Interviewer: The target is acyl carrier protein from Clostridia.

Target sequence: MNMITKDVQKIVADLLAVDIEEVTLSARLIEDLNADSLDAVELAMSLEEHFEITVEDDEIERMNSVSDIVETIKRHRPDLEA

Starting minibinder: SNMTKEELIAHYKRLFTPAVKDLMNQIHEEAGGDEEKLRRLIEELIEKLRGSLQFFKERYGISDEDIEKLFEDLLEVIEEMA

Structure prediction before any mutation:
Amino acid sequence: MNMITKDVQKIVADLLAVDIEEVTLSARLIEDLNADSLDAVELAMSLEEHFEITVEDDEIERMNSVSDIVETIKRHRPDLEA
Amino acid sequence: SNMTKEELIAHYKRLFTPAVKDLMNQIHEEAGGDEEKLRRLIEELIEKLRGSLQFFKERYGISDEDIEKLFEDLLEVIEEMA
């Protein structure tokens, strides 16, 4: 598992107070992990700070699953894929 | 990041505003015309918003004055939609 995925899973699990095992790549933030819209903003803050990126409004609207988050971060930080 | 605190506040206001609107829409749907339930759900939203703004304040070192102004702006959205 690469460091982007591992870090995202940890950040999501900590923020939403769910077991790390529930934070699969396919897990949906709202439907599966019980996030609401304010949770999503807090998550964006944590991800932006951790990965030193700025996520745009339209990107956040498209971040519905853990895999969507990982993909967004990979686009901003392709250097972390090495 | 290289964002100033003013830019961070504007960035997150753009993220918080639609999140609050989305939650207010969900609250109206959940309340289903029950005024007591609507009031309770709005109070819960305001409490959660305070927490989210405290999270933002602590993470980026935002002043009390700036957080109070952001909170007031977001409360105005809630009041307009209530």

Designer: Every structure and outcome here comes from computational prediction, and none has been tested experimentally.

Interviewer: The first mutation is L15->M, in the binder's first helix, where leucine rests against the target's V41, D57 and I60. What happens?

Designer: Predicted affinity is essentially unchanged, so the starting design remains the incumbent, the best so far. Methionine keeps V41 and I60 and trades D57 for A44. This mostly nonpolar patch seems to accept either hydrophobic side chain.

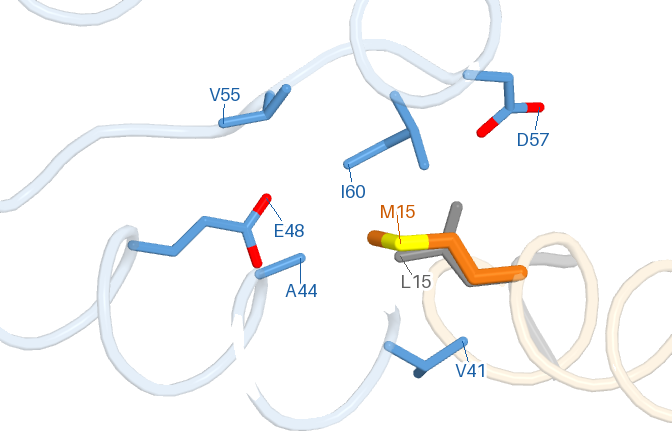
L15->M near target V41, A44, D57 and I60, with the old side chain gray, the new one orange and target residues blue. Dashes in these pictures mark polar contacts in a single prediction; the text follows the consensus of the predictions, so the two can differ.

Interviewer: In the binder's second helix, S52 touches the target's E42 and hydrogen bonds to it. What about S52->V?

Designer: Predicted binding is weaker, and serine stays. Valine only grazes E42 and M45. It has no hydroxyl to offer the carboxylate, which probably explains the loss.

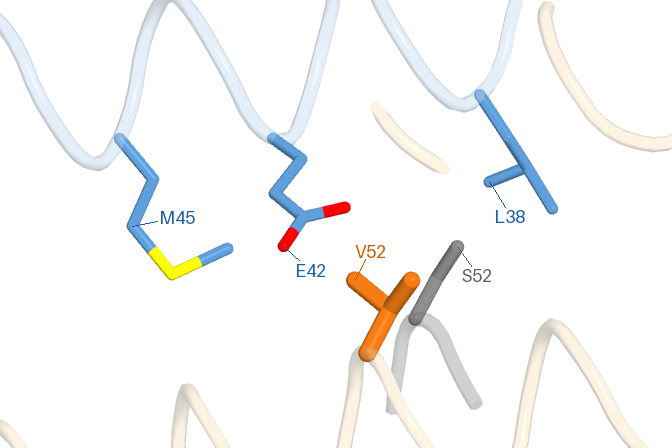
S52->V beside target L38, E42 and M45.

Interviewer: F55->A removes a binder ring that lies against target E42 and M45.

Designer: The design is predicted to bind about as well, and the incumbent stands. Alanine makes no lasting contact with the target, so the ring apparently contributes little.

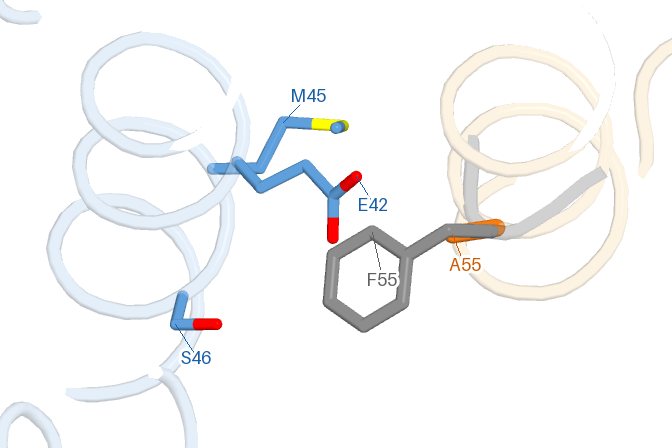
F55->A with target E42, M45 and S46.

Interviewer: Next come H11->M, D22->Q and L49->Y together. Binder H11 hydrogen bonds to target E48, D22 does so to target S37, and binder L49 touches target L38.

Designer: This is a far poorer predicted binder, and it is dropped. It has no reliable placement on the target, so I cannot describe new contacts. Disturbed hydrogen bonds or crowding near L38 could be responsible, but the mutations cannot be separated.

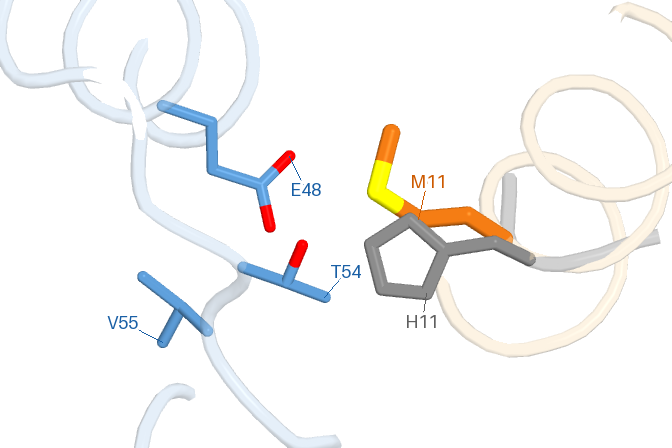
H11->M laid onto the earlier design's pose, near target E48, T54 and V55.

Interviewer: R59, in the binder's second helix, lies against target E49 and forms a salt bridge with it. How does R59->V fare?

Designer: Predicted affinity increases, making this the new incumbent. Valine gives up the salt bridge but still touches E49 and adds M45. A compact nonpolar group may be worth more here than an ion pair that competes with water and restrains a long, flexible side chain.

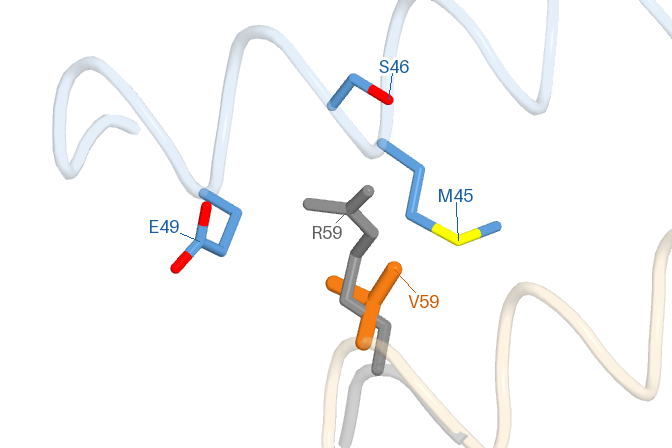
R59->V near target M45, S46 and E49.

Interviewer: F56->Y adds a hydroxyl to a binder ring that sits on target M45.

Designer: It is predicted to bind worse, so phenylalanine remains. Tyrosine keeps M45 and gains hydrogen bonds to target S46 and the backbone of E42. However, binder Y12 loses its hydrogen bond to target E48, and binder R14 its salt bridge to target D57. Accommodating the hydroxyl may shift the binder at the expense of those pairings.

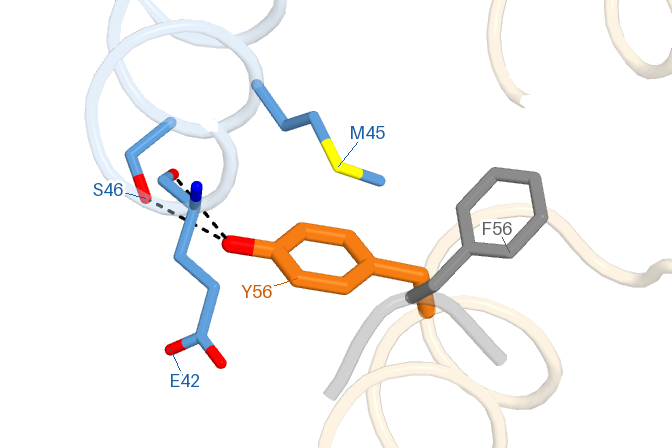
F56->Y beside target E42, M45 and S46.

Interviewer: And V59->Y, where the binder's valine touches target M45 and E49?

Designer: Predicted affinity decreases, and we keep valine. Tyrosine retains both contacts and hydrogen bonds to E49, while the bridge from binder R14 to target D57 disappears. Arginine and tyrosine both bond to E49, yet both trail valine, suggesting that compact fit matters more.

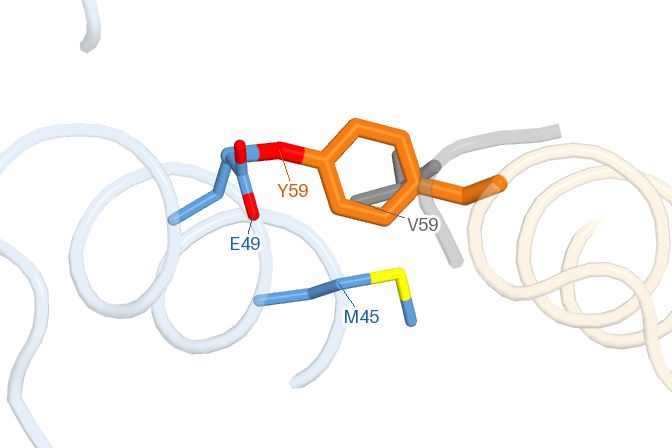
V59->Y with target M45 and E49.

Interviewer: Now R14->K with F16->I, both in the binder's first helix. R14 pairs with target D57, and F16 covers target L38, V41 and M45.

Designer: The pair gives weaker predicted binding and is set aside. Lysine merely brushes target E56 and D57, isoleucine misses M45, and binder Y12 loses its bond to target E48. Both replacements have less reach, which may matter, though neither can be blamed alone.

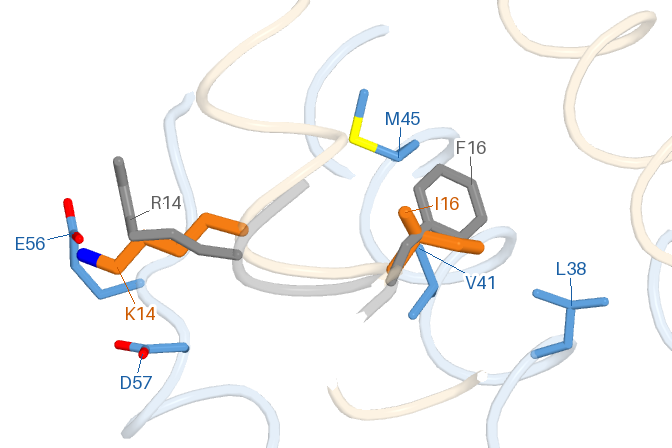
F16->I and R14->K near target L38, V41, M45, E56 and D57.

Interviewer: Binder Y12 lies on target M45 and hydrogen bonds to target E48. What does Y12->F do?

Designer: It makes a poorer predicted binder, so tyrosine stays. The ring still meets M45, but the bond to E48 goes with the hydroxyl, and binder R14 loses target D57 too. That hydroxyl probably helps hold the first helix in position.

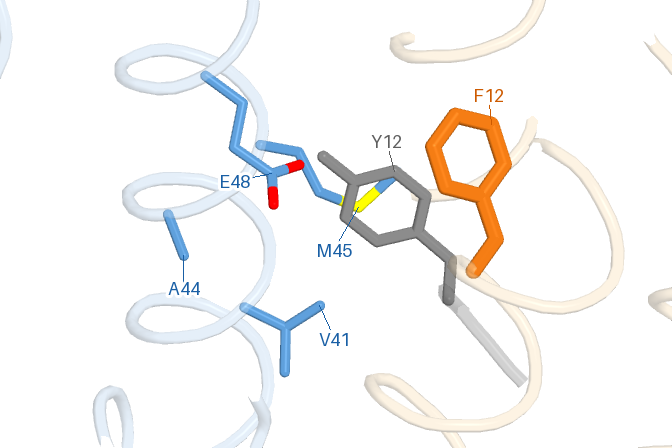
Y12->F with target V41, A44, M45 and E48.

Interviewer: Take H11->K with E58->R. Binder H11 touches and hydrogen bonds to target E48, while E58, in the binder's second helix, has no persistent contact.

Designer: Predicted binding is stronger, and both mutations enter the incumbent. Lysine forms a salt bridge with E48 and a hydrogen bond to the backbone of target V55. Binder Y60 also bonds to E48 now. R58 makes no lasting contact, but its positive charge may suit this acidic target. Lysine offers the more visible explanation, although neither mutation is tested alone.

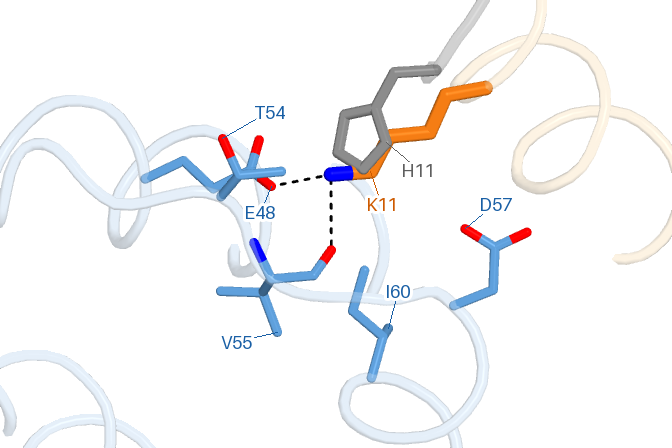
H11->K near target E48, T54, V55 and D57.

Interviewer: What about E30->A, R39->Q and G61->N? They sit in the binder's first helix, second helix and a loop, respectively, and none has a steady hold on the target.

Designer: Predicted affinity holds about level, leaving the incumbent in place. The replacements make no regular contacts either, consistent with positions outside the interface.

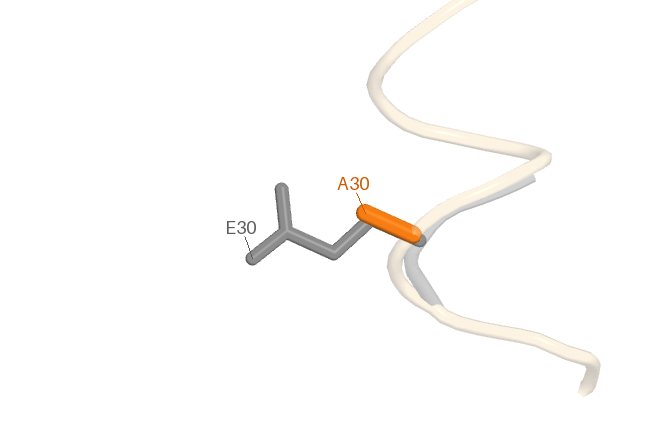
E30->A, with no target residue close enough to draw.

Interviewer: Then K11->L and S52->A. Binder K11 engages target E48 and the V55 backbone, and S52 hydrogen bonds to target E42.

Designer: Predicted affinity decreases sharply, and neither is kept. Leucine touches target D57 instead, and alanine meets E42 without a hydrogen bond. A new salt bridge from binder R58 to target E49 does not compensate. Removing polar partners from both helices likely leaves the target's glutamates poorly matched, though each mutation's share is unknown.

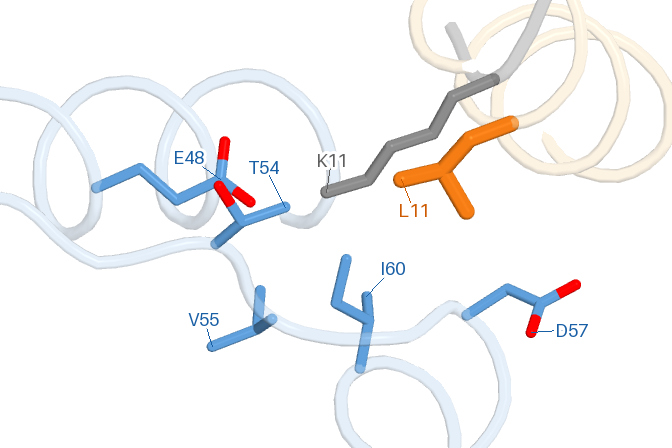
K11->L with target E48, T54, V55 and D57.

Interviewer: Now Y12->F is combined with A19->Y. Binder Y12 contacts target V41 and M45 and bonds to E48, while A19, on the same helix, sits against target S37 and L38.

Designer: This design is predicted to bind much worse and is discarded. No dependable bound arrangement emerges. Y12->F was already unfavorable alone, and a large ring in alanine's place may also push the helix off the target.

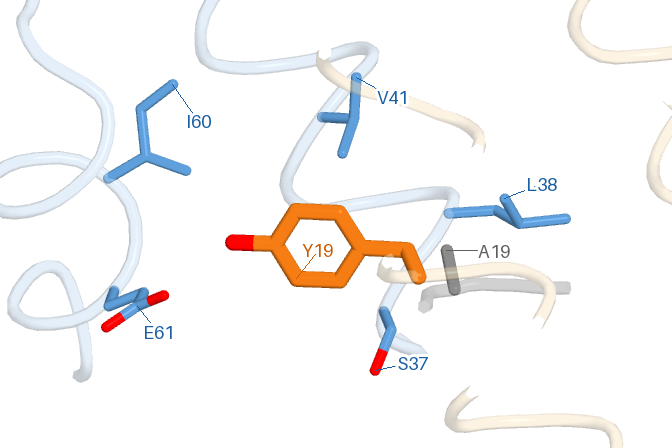
A19->Y near target S37, L38, V41 and I60.

Interviewer: How does F55->A do in the current incumbent, where the binder's ring touches target E42, M45 and S46?

Designer: Predicted binding is again about the same, and phenylalanine stays. Alanine only skims E42 and M45. Seeing this in two backgrounds strengthens the case that the ring is dispensable.

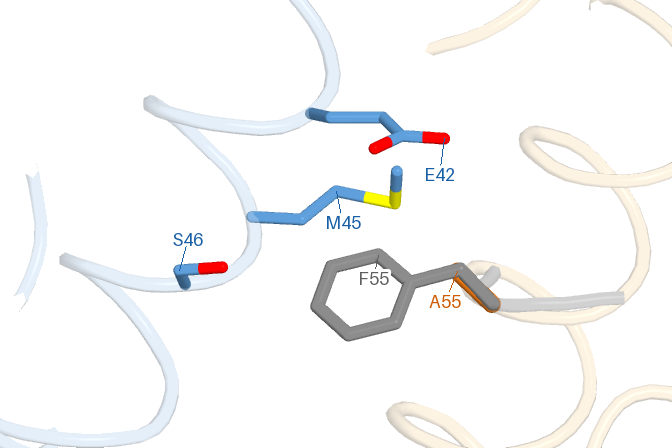
F55->A beside target E42, M45 and S46.

Interviewer: Consider L15->P, D22->I and F55->M. Binder L15 rests on target V41 and I60, D22 hydrogen bonds to target S37, and F55 touches target E42, M45 and S46.

Designer: Predicted binding is much weaker, so the incumbent holds. Proline scarcely reaches V41 and D57, isoleucine touches S37 without the hydrogen bond, and methionine keeps the ring's contacts. I suspect proline most, since it disrupts helices and gives up hydrophobic contact, but it is not isolated.

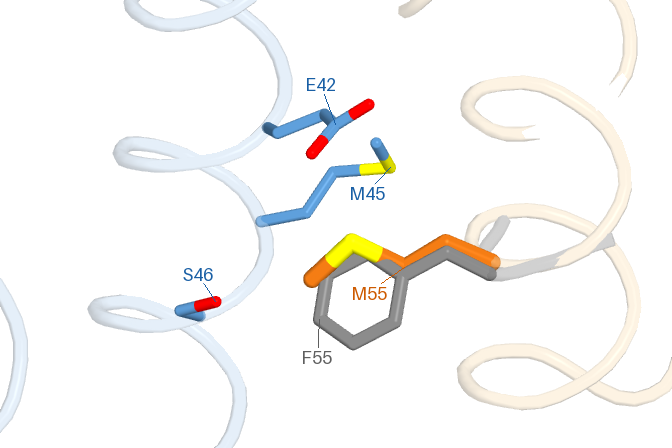
F55->M with target E42, M45 and S46.

Interviewer: What follows from F16->E and K48->G? Binder F16 meets target L38 and V41. Binder K48, in the second helix, touches L38 and forms salt bridges with target D36 and D39.

Designer: There is a large decrease in predicted affinity, and both are rejected. The binder's placement is too uncertain to read contacts from. Plausibly, glutamate puts charge against a nonpolar patch, while glycine removes the salt bridges and loosens the helix.

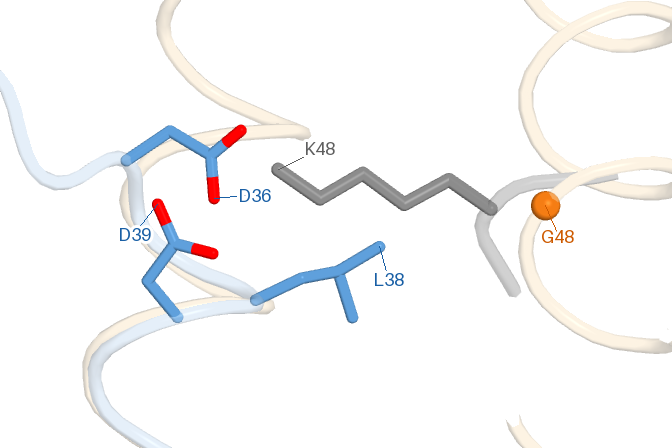
K48->G laid onto the earlier design's pose, near target D36, L38 and D39.

Interviewer: Next are L8->I and P18->G in the binder's first helix, with G61->N in a loop. None of these residues consistently touches the target.

Designer: The result is a better predicted binder and becomes the incumbent. The new residues make no steady contacts either, so contacts do not explain it. Removing a proline might relax the helix, but no mutation can take individual credit.

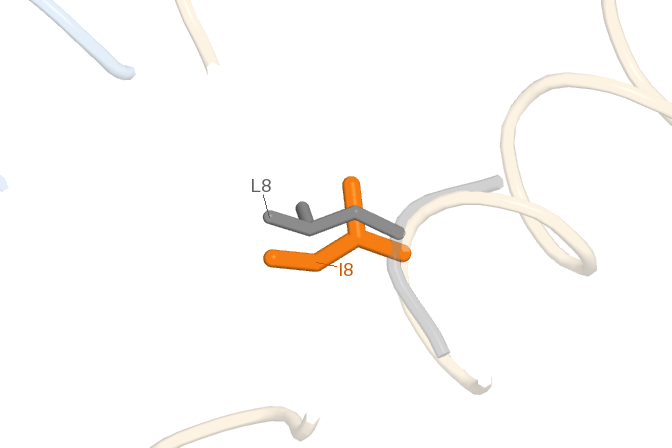
L8->I, with no target residue near enough to show.

Interviewer: And F16->E with D22->Y? Binder F16 lies against target L38 and V41, and D22 touches and hydrogen bonds to target S37.

Designer: It is predicted to bind worse, and the incumbent is retained. Glutamate keeps only L38, tyrosine hardly meets S37, and binder Y12 loses its bond to target E48. Reduced hydrophobic cover and lost hydrogen bonds probably both contribute.

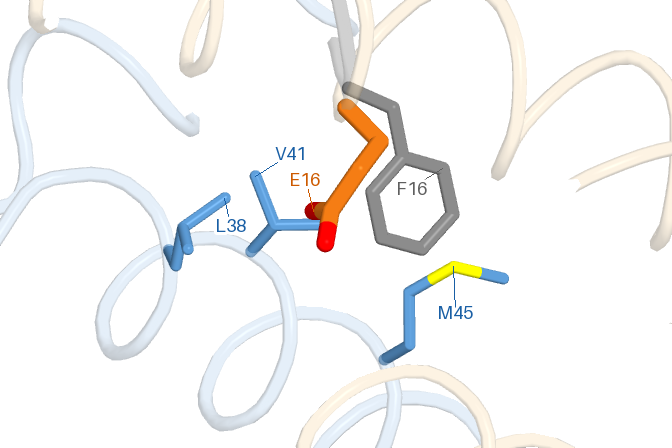
F16->E near target L38, V41 and M45.

Interviewer: Which design comes out best overall?

Designer: The last incumbent, carrying L8->I, H11->K, P18->G, E58->R, R59->V and G61->N. Its predicted binding is far stronger than the starting design's, and its interface is modelled with confidence.

Final sequence: SNMTKEEIIAKYKRLFTGAVKDLMNQIHEEAGGDEEKLRRLIEELIEKLRGSLQFFKRVYNISDEDIEKLFEDLLEVIEEMA

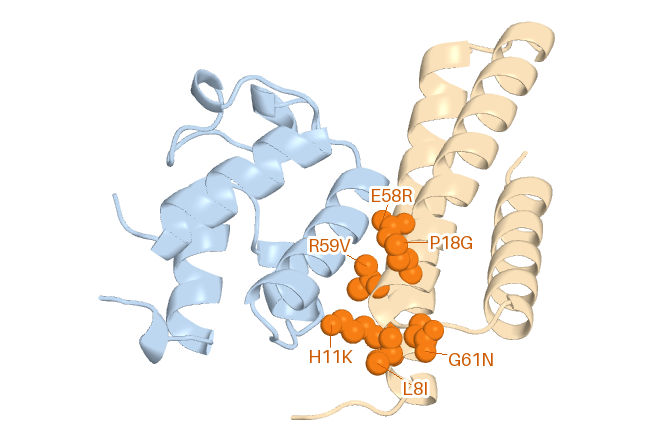
The final complex, with the target pale blue, the binder pale orange and side chains that differ from the start as orange spheres.

Interviewer: So what does this target want from a binder?

Designer: The predictions favor hydrophobic cover for the target's L38, V41, M45 and I60, supplied by binder Y12, L15, F16, L49 and F56. Methionine also serves at 15, compact valine is preferred at 59, and the ring at 55 is optional.

Around that patch, they favor polar partners for the target's acids. The clearest cases are the hydroxyls of binder Y12, facing target E48, and binder S52, facing target E42. Combined mutations also support binder K11 at target E48, R14 at target D57, K48 at target D36 and D39, and D22 at target S37.

They disfavor removing those hydroxyls or placing tyrosine at binder 56 or 59, where extra hydrogen bonds come with weaker predicted binding. Less certainly, since these mutations never appear alone, they argue against proline at 15, glutamate at 16 and a bulky ring at 19.